# Replacements in a nanobody modelled against a DUF6883 domain-containing protein

The starting design is a 122-residue nanobody that sits on the strands and adjoining loops and helices of a DUF6883 domain-containing protein from Chromatiaceae. All structures and outcomes are computational predictions, not measurements.

Target sequence: MRLPNANRAAIRPEKITHYLLSDDHPAGRHKARFFRACGFSKAAWKQLEAALLQHAVEHPVYEEQSTPFGVSYAIDGPLPSPDGRAPSIRAIWFLESGQNAPQFVTAYPLKARRN

Starting design: QVQLVESGGGSAQPGGSLRLSCAVSGSISSNTIIGWFRQAPGKQRELVARISGDPGKPNYADSVKGRFTISRDNGWNTVYLQSNSLKPEDSAVYYCNVADLASPDKFPVTYWGQGTQVTVSS

Modelled complex:
């Protein structure tokens, strides 16, 4: 099964610049270290945006779960990265009831990592 | 383990106001959606208002637009529903729901509160 309406999937730019690639975000700092180690940068933030959107199109849904507000989707697969390693990530997307564009929630590495 | 406690319900006259609170205890991620639902006797539970952890505008049921306002405190441990210009049709049990969309190693979980009664005199 694939993410519904994956071609309409959207990521708020702040999720990339101020969360996934920001040292200043309390919930995102460890993710920022991961994505920068893969060669992503704030200056070229659109590279991460494009990689996450393509990841959502190219990989099957691992798990979906309904909530009273809509459906959450976990998508697992390799993320093409500037350093060439293509690490496996989980990306979480949310399709709110009555909407037609899945919204990006978060992403993180699938393999266990030391912090 | 997350618990939700609704408060602020009670009786009001038509045109009056009540401020409902949903206090969230326990550990949840910052990637949440929190909303208020209501259920009148003999009716289905319906969404009243919701606010996402992704800071966008709140969304409201048509029946409450312009009268009700949903908000969160800065710590996001409490969500409010300011209910103005109350009508007898607003009488219901109001329930808070929190959907935590991105816990590490866990798929989304949702939590319901126990409900708080709102009664608007006819």

Numbering is sequential along each chain, not by an antibody scheme. Binder framework residues and all three complementarity-determining regions (CDRs) gather around the target's P68–F69 loop. CDR3 also lies across the strands, while CDR2 forms salt bridges with target R12 and E96. Each mutant is built from, and compared with, the best design so far.

## D54E, P58T and K106R

In CDR2, D54 forms a salt bridge with target R12; binder P58 and K106 make no stable contact. The combination is predicted to be neutral and is not kept. E54 only grazes target R12 and H25, and R106 only brushes target R90 and Y108. Both replacements preserve charge, which may explain the tolerance.

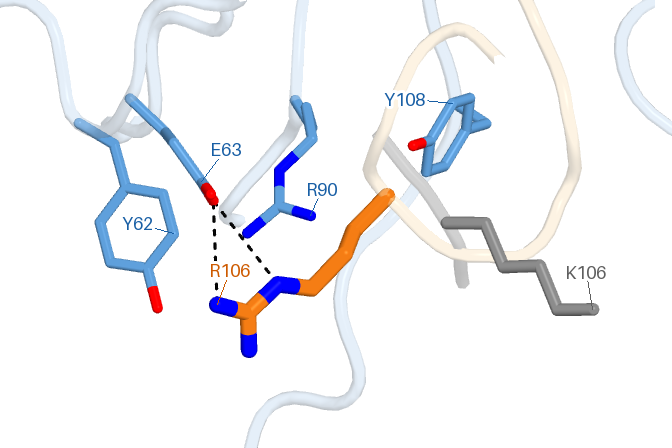
K106R with target Y62, E63, R90 and Y108, showing the old side chain in gray, the new in orange and target residues in blue. Throughout, dashed lines are the polar contacts of just the one model drawn; some don't hold up in repeat predictions, and the text doesn't count them.

## D54E and F107A

D54 pairs with target R12, while F107 in CDR3 covers target E63–Q65 and S72–A74. This mutant ranks about the same, so the starting design stays. E54 bridges to target R12 and K15, but A107 scarcely reaches target Q65, and binder A99 loses target T67. Gains and losses may cancel.

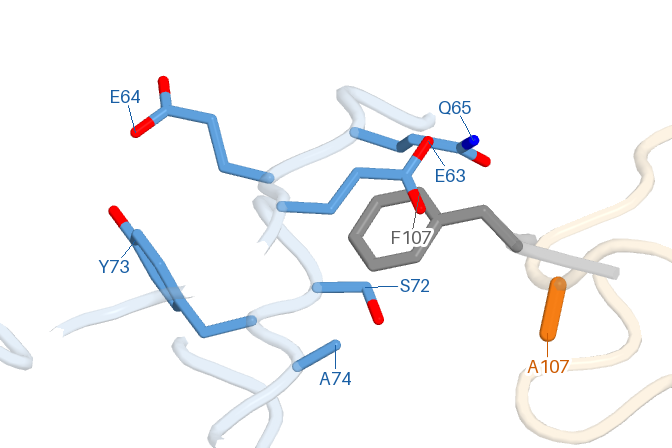
F107A with target E63–Q65 and S72–A74.

## S30N, G35A and R50N

In CDR1, S30 has no stable contact and G35 grazes target F69. R50 in CDR2 rests against F69 and forms a salt bridge with target E96. The modelled interface deteriorates sharply, and the binder cannot be placed reliably. Asparagine lacks arginine's reach and charge, a plausible cause, although A35 could also crowd F69.

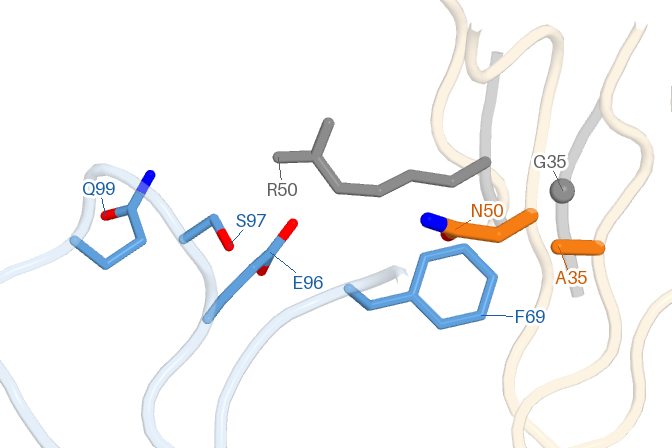
R50N and G35A with target F69, E96, S97 and Q99.

## S30D, D54N and A99G

S30 has no regular partner, D54 pairs with target R12, and A99 in CDR3 meets target T67 and F69. The mutant ranks far worse. D30 hydrogen-bonds to target H25, N54 meets target K15, and binder P55 gains target R12 and E14. However, the salt bridge disappears, G99 hardly reaches F69, and binder I33 and N97 lose target F94 and P68, respectively. The peripheral gains apparently cannot offset these losses.

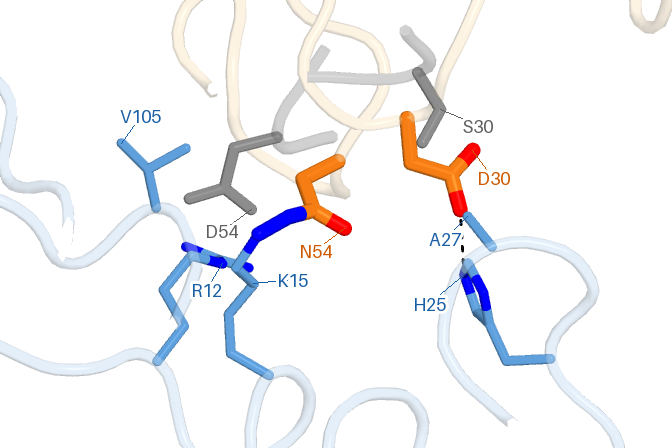
S30D and D54N with target R12, K15 and H25.

## A102S, F107V and P108A

Within CDR3, A102 contacts target T106, F107 spans target E63–Q65 and S72–A74, and P108 touches S72. Together the replacements are predicted to be beneficial, and all are carried forward. V107 keeps the ring's partners except E64, A108 shifts to Q65, and S102 only skims T106. A less bulky, proline-free segment may settle more easily on the strands, but no replacement can be credited individually.

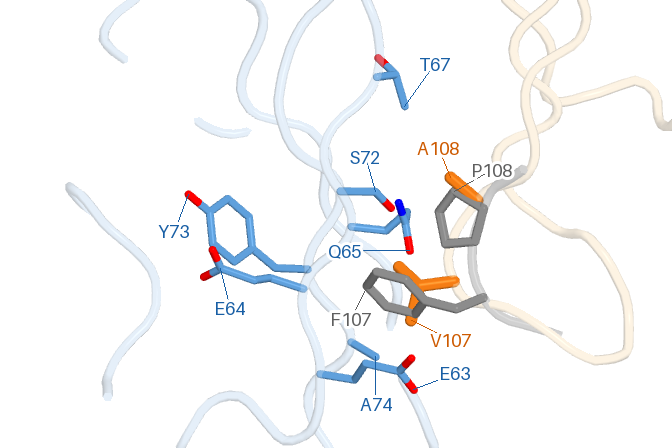
F107V and P108A with target E63–Q65, T67 and S72–A74.

## P55T and V107A

P55 in CDR2 lies against target R12, and V107 against target E63, Q65 and S72–A74. The modelled interface improves, making this the best design so far. T55 retains the R12 contact, while A107 makes backbone hydrogen bonds to E63 and S72 and stays against Q65, S72 and Y73. A small side chain may let the main chain approach the strands. Alanine made no such bonds in the earlier F107A mutant, so the surrounding sequence probably matters.

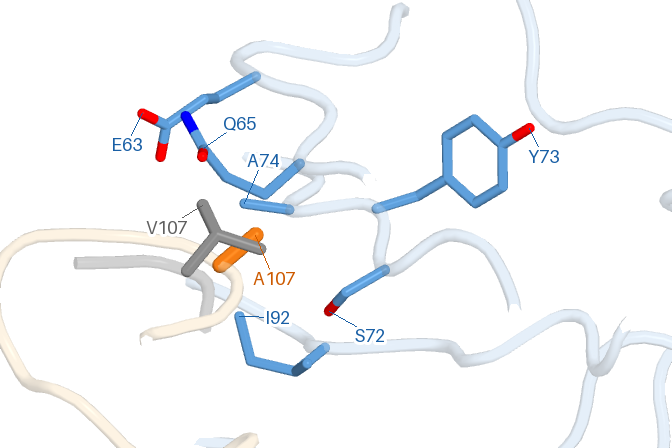
V107A with target E63, Q65, S72–A74 and I92.

## N59D, N97L and A99F

N59 in CDR2 has no persistent contact; in CDR3, N97 meets target P68 and F69, and A99 meets target T67 and F69. The result is expected to be a much weaker binder. No reliable placement emerges, possibly because phenylalanine overfills the space beside the target loop, though the loss of polar N97 may contribute.

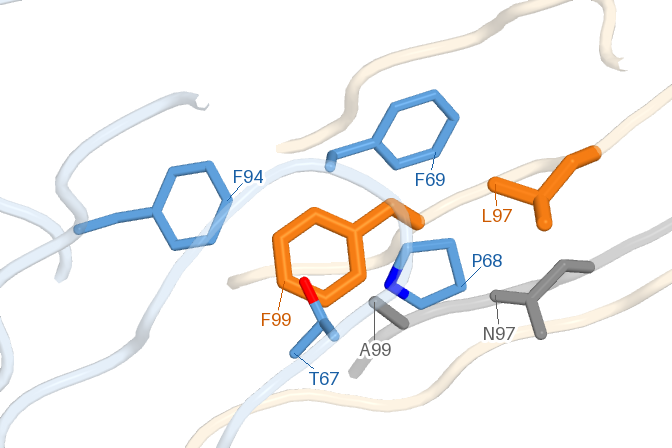
A99F and N97L with target T67, P68, F69 and F94.

## L101V and A108V

L101 in CDR3 makes hydrophobic contact with target F94 and V105, while A108 skims target Q65, T67 and S72. This pair is predicted to be strongly deleterious. V101 keeps its partners and adds a backbone hydrogen bond to S72, V108 meets Q65, and binder P104 gains strand contacts. Elsewhere, binder N31 and A107 lose hydrogen bonds to target Y19 and E63, respectively, and D54 packs less against target K15. The beta-branched valines may reposition CDR3 at the expense of the wider fit.

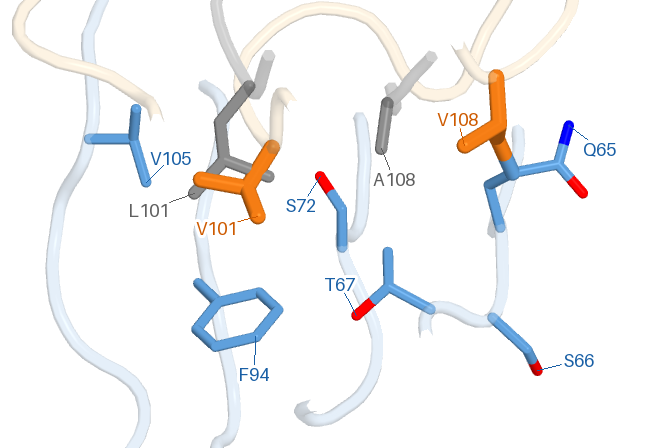
L101V and A108V with target Q65, T67, S72, F94 and V105.

## N31G and A107S

N31 in CDR1 hydrogen-bonds to target K15 and Y19 and touches target V105; A107 makes backbone hydrogen bonds to target E63 and S72. The mutant ranks much worse. G31 only grazes K15 and V105, and S107 only E63. Losing hydrogen bonds at both sites is the likely cause, though their shares cannot be separated.

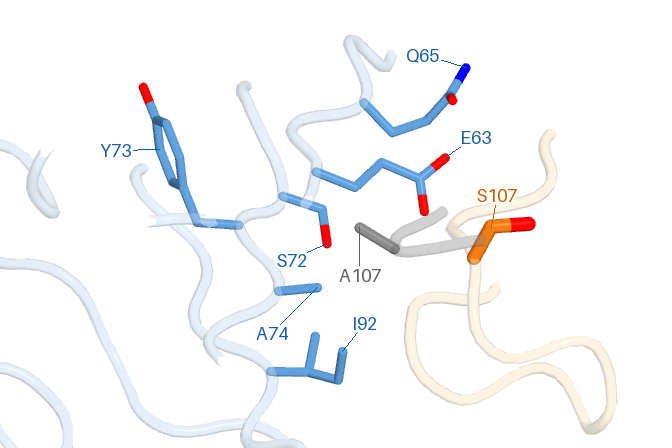
A107S with target E63, Q65, S72–A74 and I92.

## S30I, L101D and T110E

S30 brushes target H25, L101 covers target F94 and V105, and T110 in CDR3 adjoins target T67 and P68. Predicted binding is far weaker, with no dependable arrangement of the complex. Burying carboxylates against largely nonpolar surfaces is costly, which makes D101 and E110 the likelier causes.

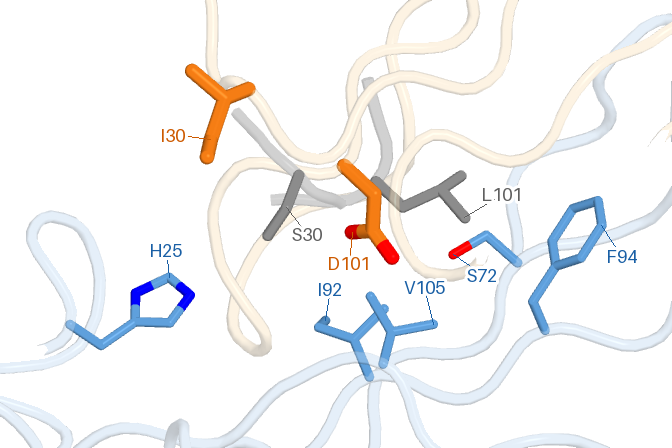
L101D and S30I, laid onto the earlier design's pose, with target H25, F94 and V105.

## D54N and A107I

D54 now forms salt bridges with target R12 and K15, and A107 is hydrogen-bonded to target E63 and S72. The modelled interface deteriorates markedly. Uncharged N54 hardly engages either basic residue. I107 spreads over more of the strands, reaching target I92, but lacks the backbone bonds. Lost charge and added bulk may both contribute.

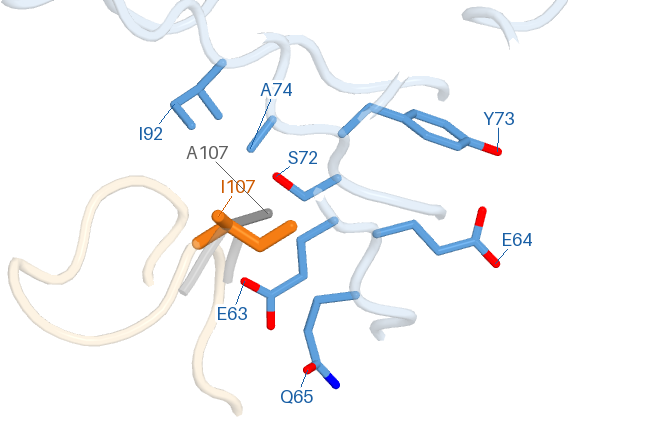
A107I with target E63–Q65, S72–A74 and I92.

## A107S and A108V

A107 bonds to target E63 and S72, while A108 lightly touches target Q65, T67 and S72. The mutant ranks worse. V108 gains a backbone hydrogen bond to Q65 and rests against Q65 and T67, but S107 retains only a faint Q65 contact. The gain at 108 seems insufficient to cover the loss at 107.

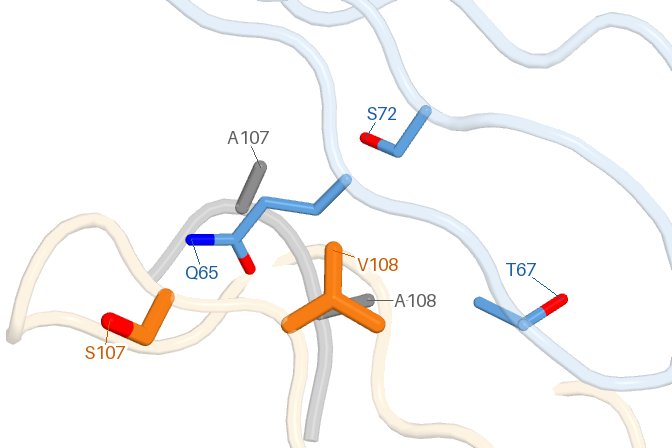
A107S and A108V with target Q65, T67 and S72, the old binder laid onto the new pose.

## I33V and A107L

I33 in CDR1 contacts target F69 and F94, and A107 sits against target Q65, S72 and Y73. These replacements are predicted to be highly deleterious. V33 no longer reaches F94, and binder D54 loses packing against target K15. L107 contacts the strands broadly but forfeits its backbone hydrogen bonds, although binder A108 gains one to Q65. Wider coverage appears a poor exchange for these losses.

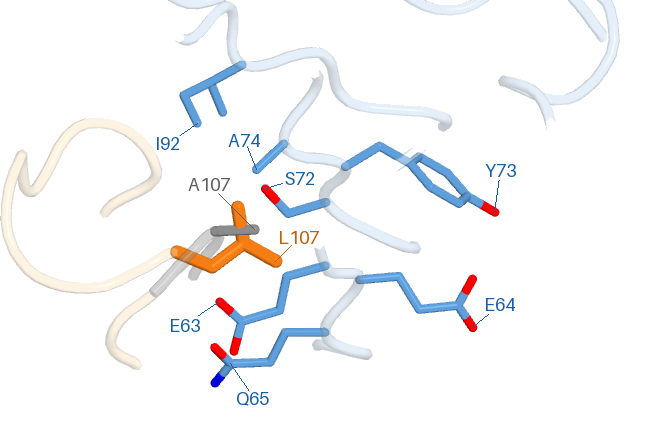
A107L with target E63–Q65, S72–A74 and I92.

## N97H and A107Y

N97 adjoins target P68 and F69, while A107 bonds to target E63 and S72. A far weaker binder is expected. H97 keeps its partners, but binder T110 loses P68. Y107 hydrogen-bonds to target R90 in place of the backbone bonds. Either ring might displace CDR3 from its close fit.

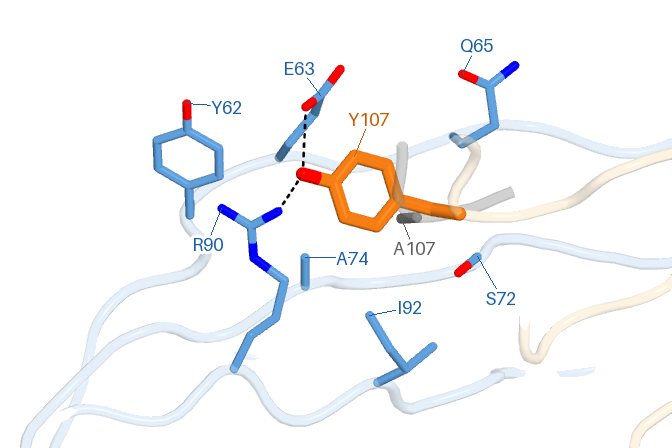
A107Y with target E63, Q65, A74, R90 and I92.

## I34F and L101G

I34 in CDR1 grazes target F69, and L101 lies on target F94 and V105. This mutant ranks far worse and has no trustworthy pose. Glycine removes the hydrophobic side chain and may loosen CDR3, while F34 could disturb the nanobody's own packing.

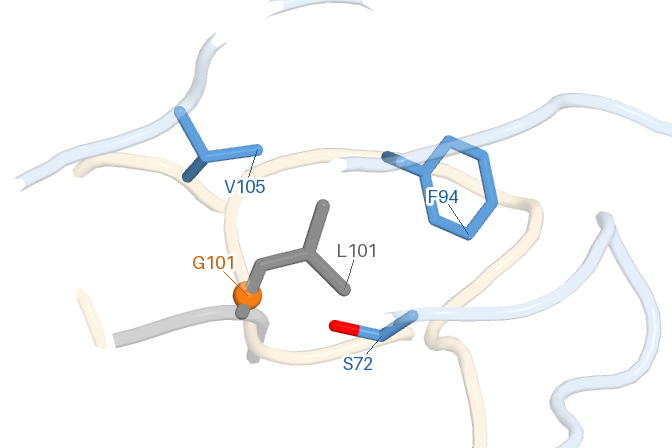
L101G, laid onto the earlier design's pose, with target S72, F94 and V105.

## N31D, I33E and A108S

N31 hydrogen-bonds to target K15 and Y19, I33 meets target F69 and F94, and A108 skims the strands. The combination is predicted to be severely deleterious, and the binder's position becomes uncertain. A charge at 33, facing aromatic rings, is a plausible cause but is not isolated.

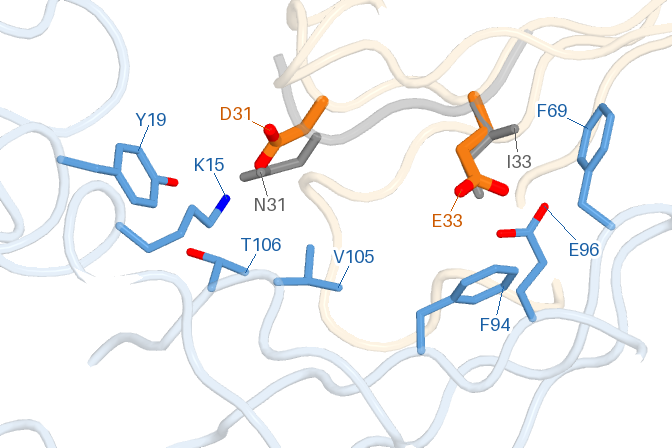
N31D and I33E, laid onto the earlier design's pose, with target K15, Y19, F69 and F94.

## P55T, A102S, F107A and P108A together

The best design overall comes from the P55T and V107A mutant and differs from the start by P55T, A102S, F107A and P108A. It ranks far better than the starting design, and its interface is predicted with confidence.

Final design: QVQLVESGGGSAQPGGSLRLSCAVSGSISSNTIIGWFRQAPGKQRELVARISGDTGKPNYADSVKGRFTISRDNGWNTVYLQSNSLKPEDSAVYYCNVADLSSPDKAAVTYWGQGTQVTVSS

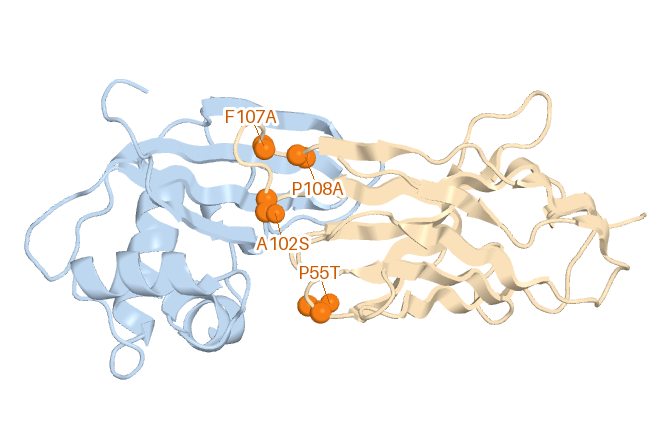
The whole final complex, with the target pale blue, the binder pale orange and side chains that differ from the start as orange spheres.

## What the predictions favor

The predictions favor a snug enclosure of target P68 and F69 by binder I33, F37, L47, R50, N97, A99, T110 and W112, with hydrophobic I33 and L101 covering target F94. Alanine appears to suit position 99, since mutants carrying glycine or phenylalanine there rank far worse. Around this core, the models favor complementary polar groups: N31 for target K15 and Y19, R50 for target E96, and an acidic residue at 54 for target R12 and K15.

On the strands, the preferred arrangement has alanine at binder positions 107 and 108, with backbone hydrogen bonds from 107 to target E63 and S72. Once these bonds form, every mutant with serine or a bulky residue at 107 ranks worse, even when it touches more of the target. The predictions also argue against shortening or charging I33 and L101, or neutralizing positions 50 and 54. Because every mutant combines replacements, these single-position preferences remain inferences.